The target is a Suppressor of fused-like domain-containing protein from Actinomycetes.

Target sequence: MAELTFSCSDVQPERWSAAPTLRFRLGISAPEGVRVHALILSVQLRIDPRARRYAPAEAAGLHGVFGTPERWATSMQALHFATVAAAVPGFTGRTEYDLMVPCTYDLEPGLGKYLHALAEGTVPVTLLFSGTMFTAPGPGDPDGVRVGRVPWDREARYALPVAVWRELMDLYFPGAAWLRLRRDTVDALLRHQARHAVPTADEALTALLSRSSEEDALCPTPR

Starting minibinder: SEMARLLDARVEAQKAYRLRQEFDDAENTVTFSIYRPSPDGIPGVFDEADLVSRHKFKLADDN

Modelled complex:
Amino acid sequence: MAELTFSCSDVQPERWSAAPTLRFRLGISAPEGVRVHALILSVQLRIDPRARRYAPAEAAGLHGVFGTPERWATSMQALHFATVAAAVPGFTGRTEYDLMVPCTYDLEPGLGKYLHALAEGTVPVTLLFSGTMFTAPGPGDPDGVRVGRVPWDREARYALPVAVWRELMDLYFPGAAWLRLRRDTVDALLRHQARHAVPTADEALTALLSRSSEEDALCPTPR
Amino acid sequence: SEMARLLDARVEAQKAYRLRQEFDDAENTVTFSIYRPSPDGIPGVFDEADLVSRHKFKLADDN
């Protein structure tokens, strides 16, 4: 399929979903003269962290993901963002399709840390397209179906603004904030949560802060 | 009938069921497997106990 092409023109938070979801606006062009009955896609979304530069504060935050900058030549590999299925309705010429991408950053340990470390600019996203194209075989068989494979090298790229990611997080987690902590501090917190059957870090920290306030009240600073 | 299968696969994918496409180069086929959502639903990992339907198509030869 020499002329099947994909592009991405916009990414916005999806407001009408039960979970954090980004809507990627895709442009899809069929091969010349081809009637597409359906296009069943598997879309792999990757972040290429080598495709941008990082401020010193951002680089510091990436230490837990890629190590120090001296090690990035070998450690900074593509990050898996998501893999999603899409069923594109039939079309000729060109169509637009809104790809709904649930953001499962909590299932991809390095991804959340990476996105949290970025202060500004864009996230370099590559969309890799695979799947099956169902087409009409020609005028002599209007009810027939030709089943073809999406060519292996179909990609689109989008420079996803960090602001769009932040907007998504604020939409689904209003009033939340991110903390950068040492690993041993996080490990201690997780052990504390497990020991006391506390389901979230926020609840654990709130309880610990409340206990500290009570201790201060009971032991006033001496004069 | 293949059009009916195409519509069924499209409807299942739109219901947020999990869709798997598997290509077999030796047979020149594609198989669509549709699975129920799973509480342990890790992307890319499929449990046959959740299988709803499976459909195989012969891929057309490219000239």
């Amino acid at each position: 399929m020499a002329e099947l092409t994909f592009s991405c023109s916009d990414v916005q938070p999806e407001r009408w979903s039960a979970a954090p979801t980004l809507r990627f606006r895709l442009g899809i062009s069929a091969p010349e003269g081809v009637r597409v009955h359906a296009l069943i896609l598997s879309v792999q979304l990757r972040i290429d962290p080598r495709a941008r530069r990082y401020a010193p504060a951002e680089a510091a935050g990436l230490h837990g993901v890629f190590g120090t900058p001296e090690r990035w030549a070998t450690s900074m590999q593509a990050l898996h963002f998501a893999t999603v299925a899409a069923a594109v309705p039939g079309f000729t010429g060109r169509t637009e399709y809104d790809l709904m991408v649930p953001c499962t950053y909590d299932l991809e340990p390095g991804l959340g840390k990476y996105l949290h470390a970025l202060a500004e600019g864009t996230v370099p996203v590559t969309l890799l397209f695979s799947g099956t194209m169902f087409t009409a075989p020609g005028p002599g068989d209007p009810d027939g179906v030709r089943v073809g494979r999406v060519p292996w090298d179909r990609e689109a790229r989008y420079a996803l603004p960090v602001a769009v990611w932040r907007e998504l997080m604020d939409l689904y987690f209003p009033g939340a904030a991110w903390l950068r902590l040492r690993r041993d501090t996080v490990d201690a917190l997780l052990r504390h949560q497990a020991r006391h059957a506390v389901p979230t870090a926020d609840e654990a920290l709130t309880a610990l802060l409340s206990r500290s306030s009570e201790e201060d009240a009971l032991c006033p600073t001496p004069r | 009938s293949e059009m009916a299968r195409l519509l069924d696969a499209r409807v299942e994918a739109q219901k947020a069921y999990r869709l798997r496409q598997e290509f077999d180069d030796a047979e020149n086929t594609v198989t669509f497997s549709i699975y129920r959502p799973s509480p342990d639903g890790i992307p890319g990992v499929f449990d046959e106990a959740d299988l709803v339907s499976r459909h195989k198509f012969k891929l057309a030869d490219d000239n």

None of these binders has been made or assayed; all structures and binding effects are computed predictions.

The first candidate carries Met3→Ser and Ala60→Tyr. The binder's helical Met3 grazes target Val145, while Ala60, in a loop, rests against target Arg146 and shares a backbone hydrogen bond with Val147. Predicted affinity is essentially unchanged, so the starting design remains the incumbent. The pose shifts and Ser3 finds no lasting partner, but Tyr60 repeats alanine's contacts. Position 60 probably contributes mostly through its backbone.

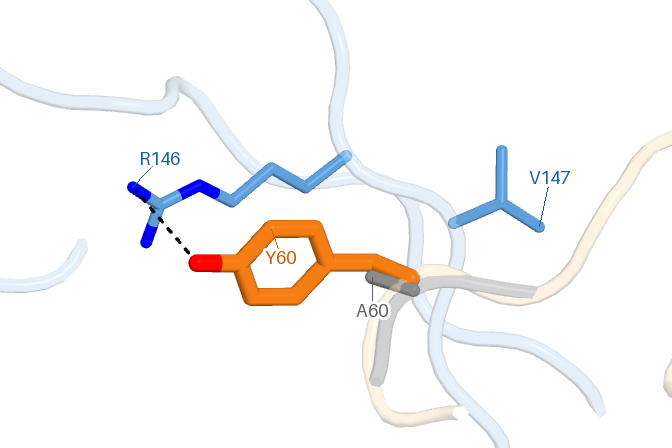
Ala60→Tyr beside target Arg146 and Val147, with the old side chain gray, the new one orange and target residues blue. Only one of the repeated predictions is pictured each time, with dashes for its possible hydrogen bonds; some don't hold up in repeat predictions, and the text doesn't count them.

Next come Phe23→Tyr and Asp25→Glu. Phe23, on the binder's first strand, lies against target Gly131 and Arg149, and the loop residue Asp25 forms a salt bridge with that arginine. The modelled interaction holds level, and neither swap is kept. Tyr23 still leans on Arg149 and hydrogen-bonds to target Thr132 and the Gly131 backbone, while Glu25 preserves the salt bridge. Binder Gln21 loses its bond to the Thr132 backbone, which may offset the gains.

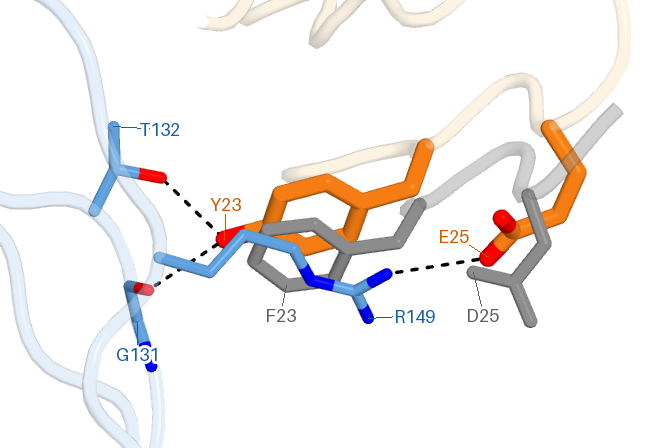
Phe23→Tyr and Asp25→Glu with target Gly131, Thr132 and Arg149.

Gln21→Ile changes a first-strand residue that touches target Ile40 and hydrogen-bonds to its backbone, as well as to the backbone and side chain of target Thr132. Predicted affinity decreases sharply, and the incumbent stays. The candidate cannot be placed reliably on the target. Isoleucine's side chain forms no hydrogen bonds, so the swap likely removes a polar anchor.

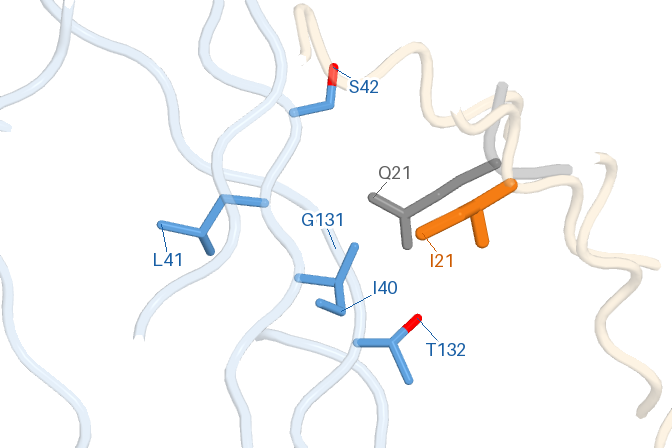
Gln21→Ile laid onto the incumbent's pose, with target Ile40, Leu41, Ser42, Gly131 and Thr132.

Arg10→Ile replaces a helix residue that has no persistent contact with the target. The modelled interaction gets stronger, making this candidate the incumbent. Ile10 settles against target Ile40, binder Gln21 trades its packing on Ile40 for target Gly131, and binder Gln14 reaches target Ala87. A compact hydrocarbon plausibly suits this nonpolar patch better than a long, charged side chain.

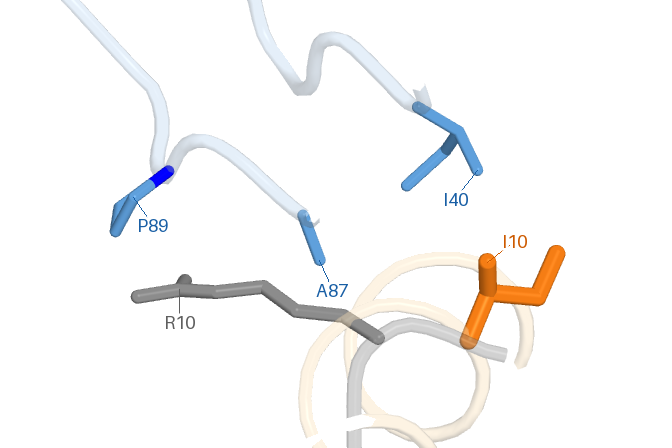
Arg10→Ile with target Ile40, Ala87 and Pro89.

Phe23→Ser and Asp25→Tyr revisit the ring lying on target Gly131 and Arg149 and the acid paired with that arginine. Predicted affinity decreases, and both swaps are dropped. Ser23 hydrogen-bonds to Arg149 and Tyr25 lies against it, but the salt bridge and the packing on Gly131 are gone. Either loss could be responsible.

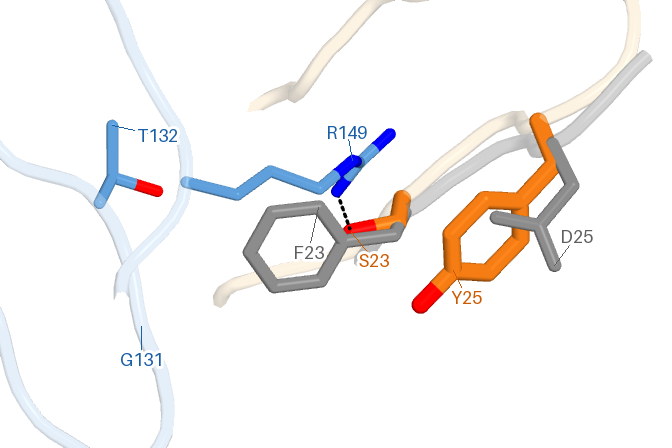
Phe23→Ser and Asp25→Tyr with target Gly131, Thr132 and Arg149.

Another candidate combines Gln14→His with Phe32→Ser. From the helix, Gln14 hydrogen-bonds to the backbone of target Ala85 and touches Ala86 and Ala87; from the second strand, Phe32 covers target Ile40, Thr132 and Phe134. Predicted affinity increases, and both swaps join Ile10 in the incumbent. His14 keeps the hydrogen bond and extends its packing to Ala85, whereas Ser32 only brushes Ile40. Binder Val11 gains target Val88 and Pro89, binder Leu19 takes over from Ile10 on target Ile40, and binder Gln21 loses its bond to the Thr132 backbone. Removing the bulky ring may let the interface resettle, though neither swap can be credited alone.

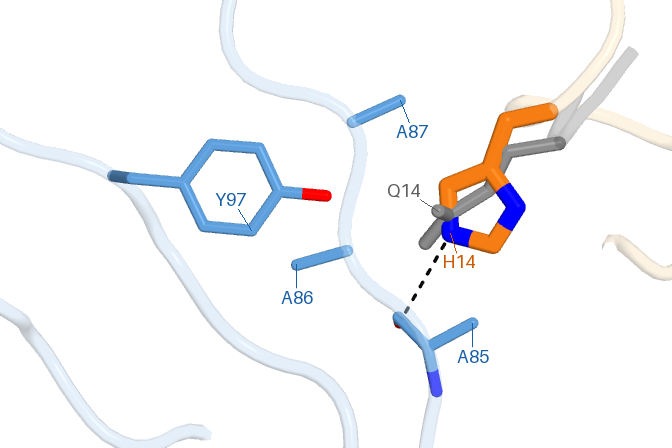
Gln14→His with target Ala85, Ala86, Ala87 and Tyr97.

Leu19→Tyr and Val30→Ser alter the binder's strands, where Leu19 sits against target Ile40 and Val30 skims target Thr132 and Val147. The modelled interaction gets much weaker, leaving the incumbent in place. No dependable pose emerges to show why. Tyrosine might crowd the interface, or serine, a poorer strand former than valine, might loosen the binder's sheet.

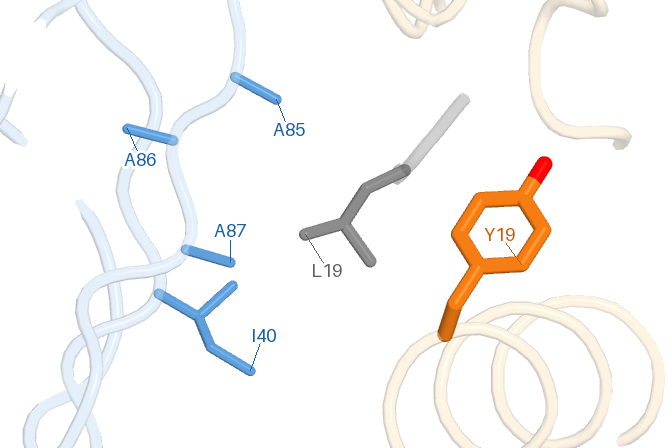
Leu19→Tyr laid onto the incumbent's pose, with target Ile40, Ala85, Ala86 and Ala87.

Val11→Leu lengthens a helix side chain nestled against target Ala87, Val88 and Pro89. The result is a decrease in predicted affinity, so valine stays. Leu11 reaches target Ala38 but leaves Val88. Farther off, binder Gln21 loses its bond to the target's Ile40 backbone, and binder Leu59 parts from target Arg149. The extra length seems to nudge the binder out of register.

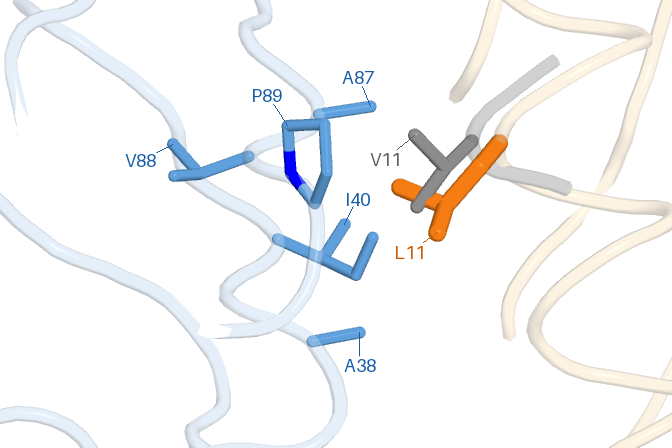
Val11→Leu with target Ala38, Ile40, Ala87, Val88 and Pro89.

Leu59→Asp and Ala60→Phe both fall in the binder's tail. Leu59 lies along target Val147, Gly148 and Arg149, while Ala60 touches target Arg146 and pairs with the Val147 backbone. Predicted affinity decreases steeply, and the candidate is set aside. In a shifted pose, Phe60 pairs with the backbone of target Val145 and meets Pro137, Asp141 and Gly144, while Asp59 touches Arg146 and bonds to the Val147 backbone. Binder Gln21 loses its hydrogen bonds to target Ile40 and Thr132. The tail appears to slide along the target at the expense of that anchor.

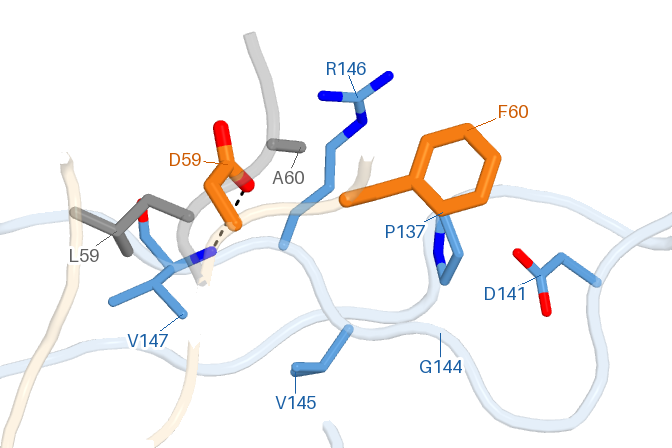
Leu59→Asp and Ala60→Phe, with the old binder laid onto the new pose, near target Pro137, Asp141 and Gly144 through Val147.

Val11→Ile is paired with Phe57→Ile. Val11 contacts target Ala87, Val88 and Pro89, and Phe57, on the third strand, presses against target Phe134 and Val147. A far weaker modelled interaction follows, and neither swap is retained. The pose is too uncertain for contacts to be read. Losing the aromatic ring could leave a hydrophobic gap, and added bulk at position 11 may also hurt, as it seemed to with leucine.

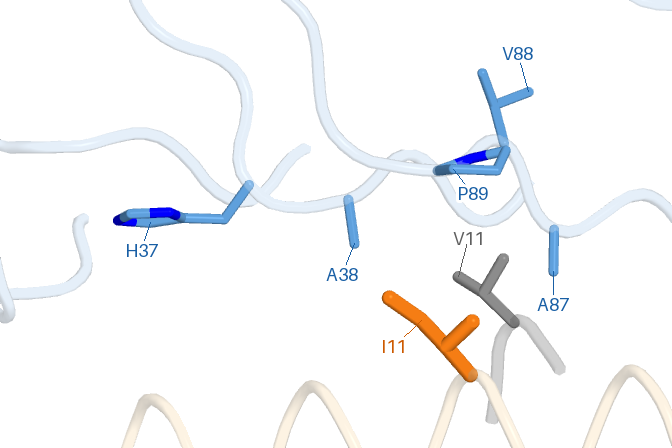
Val11→Ile with target His37, Ala38, Ala87, Val88 and Pro89.

The following candidate has His14→Phe and Pro43→Ile. His14 spans target Ala85 through Ala87 and bonds to the Ala85 backbone; Pro43, in a loop, lightly touches target Thr104 and Leu107. Predicted affinity decreases greatly, so the incumbent stands. Phe14 covers the same alanines without the hydrogen bond, and Ile43 has no stable target contact. These modest changes do not explain so large a drop, although the bigger ring or the loss of a loop-stiffening proline could contribute.

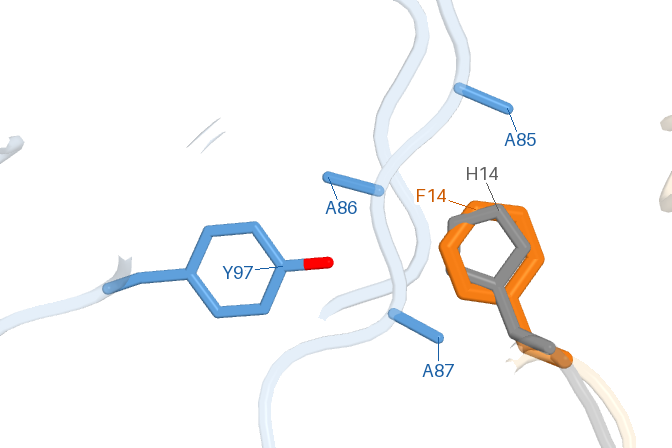
His14→Phe with target Ala85, Ala86, Ala87 and Tyr97.

His14→Ser, on its own, shrinks the residue that covers those target alanines and bonds to Ala85. The modelled interaction is about as strong as before, and histidine is retained. Ser14 merely grazes target Ala87, suggesting that neither histidine's hydrogen bond nor its packing is essential in this incumbent.

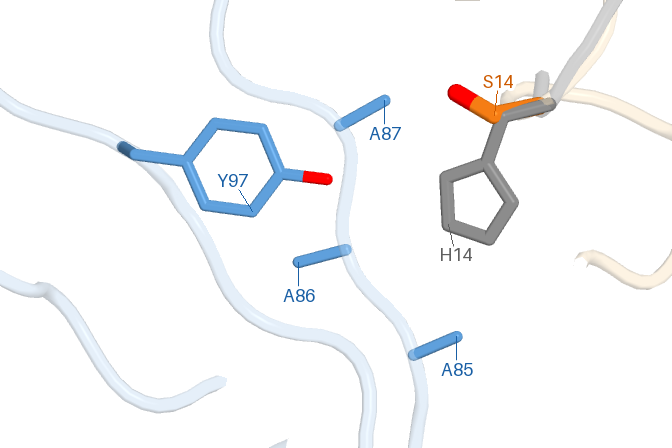
His14→Ser with target Ala85, Ala86, Ala87 and Tyr97.

His14→Ala and Leu19→Met change the binder's contacts with the target's alanine stretch and Ile40, respectively. Here the modelled interaction gets weaker, and the pair is discarded. Ala14 just reaches target Ala87, much as serine did, and Met19 still rests on Ile40. The contacts offer no clear cause; methionine's flexibility and the loss of polarity at position 14 are both possibilities.

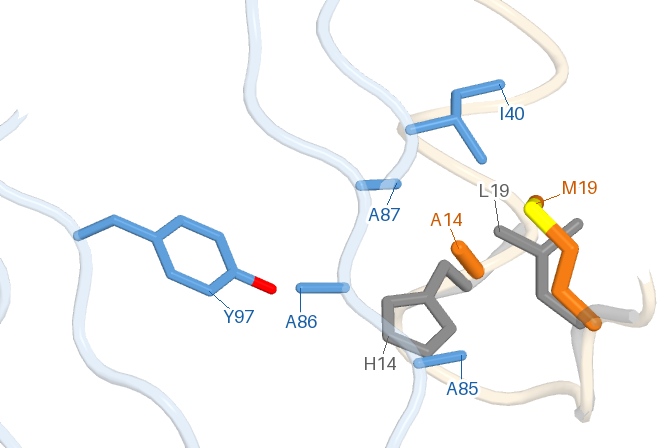
His14→Ala and Leu19→Met with target Ile40, Ala85, Ala86, Ala87 and Tyr97.

Tyr17→Gly and Ser32→Ile replace, respectively, a loop residue with no regular target partner and a strand residue in faint contact with target Ile40. Predicted affinity increases, and the incumbent takes on both swaps. Gly17 makes no lasting contact either, and Ile32 only skims target Thr132, but the helix rearranges its contacts. Binder Ile10 and His14 now meet target Ile40, and His14 bonds to the backbone of target Leu41, while binder Val11 releases target Ala87 through Pro89. The benefit is probably indirect, with a more flexible loop or altered internal packing reseating the helix.

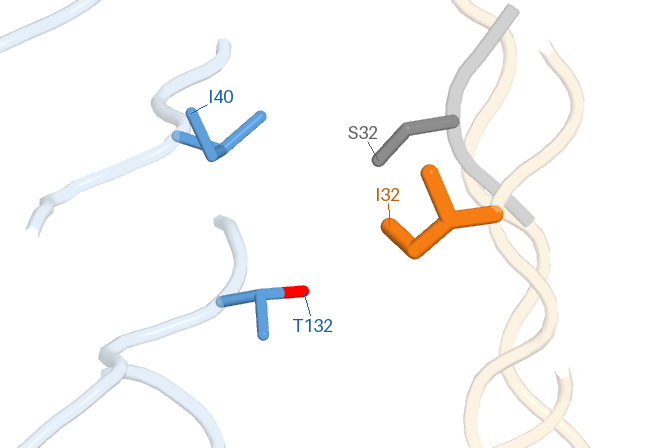
Ser32→Ile with target Ile40 and Thr132.

His14→Gln comes with Leu59→Ile. His14 now touches target Ile40 and Ala85 through Ala87 and bonds to the Leu41 backbone, while Leu59 lies on target Val147 and Gly148. Predicted affinity hardly moves, and the incumbent is unchanged. Gln14 keeps most of the packing and bonds to the backbones of target Leu41 and Ala86; Ile59 shifts to target Gly148 and Arg149. Each replacement appears to do much the same job as its predecessor.

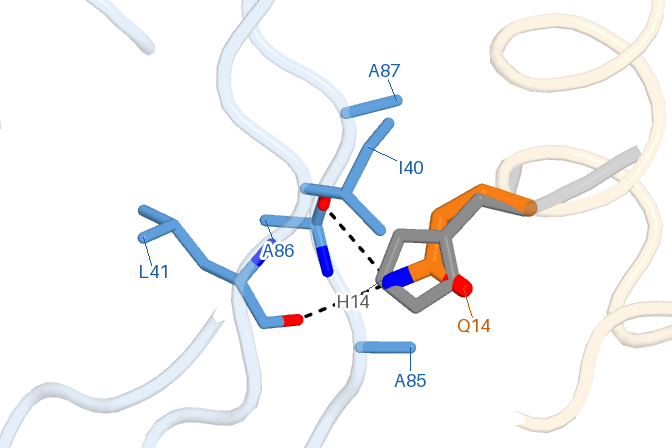
His14→Gln with target Ile40, Leu41, Ala85, Ala86 and Ala87.

The best design overall carries Arg10→Ile, Gln14→His, Tyr17→Gly and Phe32→Ile, the last by way of serine. Its predicted affinity is far higher than that of the starting design, and its interface is modelled with confidence.

Final sequence: SEMARLLDAIVEAHKAGRLRQEFDDAENTVTISIYRPSPDGIPGVFDEADLVSRHKFKLADDN

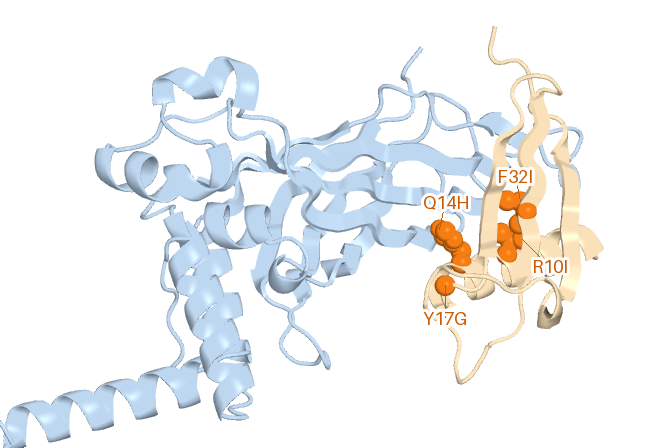
The whole final complex, with the target pale blue, the binder pale orange and side chains that differ from the start as orange spheres.

The predictions favor a binder that covers the nonpolar faces of the target's strands while hydrogen-bonding to their backbone. The clearest single requirement is binder Gln21, a polar anchor on target Ile40 and Thr132. On the helix, hydrophobic Ile10 against target Ile40 is the only gain traced to one swap. Binder Leu7 and Phe57 cover target Phe134, and binder Leu59 lies along target Val147, with which Ala60 pairs backbone to backbone. Target Arg149 is best served by an aromatic residue at binder position 23 together with an acid at 25, and binder Asp62 supplies a further salt bridge to target Arg146. Binder position 14 accepts polar histidine, glutamine or serine, while Gly17 and Ile32 are favored as a pair despite little direct contact.

The predictions disfavor isoleucine at binder position 21 and leucine at 11. They also count against removing the ring and acid at 23 and 25 together, and against combining Asp59 with Phe60. Replacing Leu19, Val30, Pro43 or Phe57, or making position 14 nonpolar, calls for caution, although each of these changes appears only alongside another swap.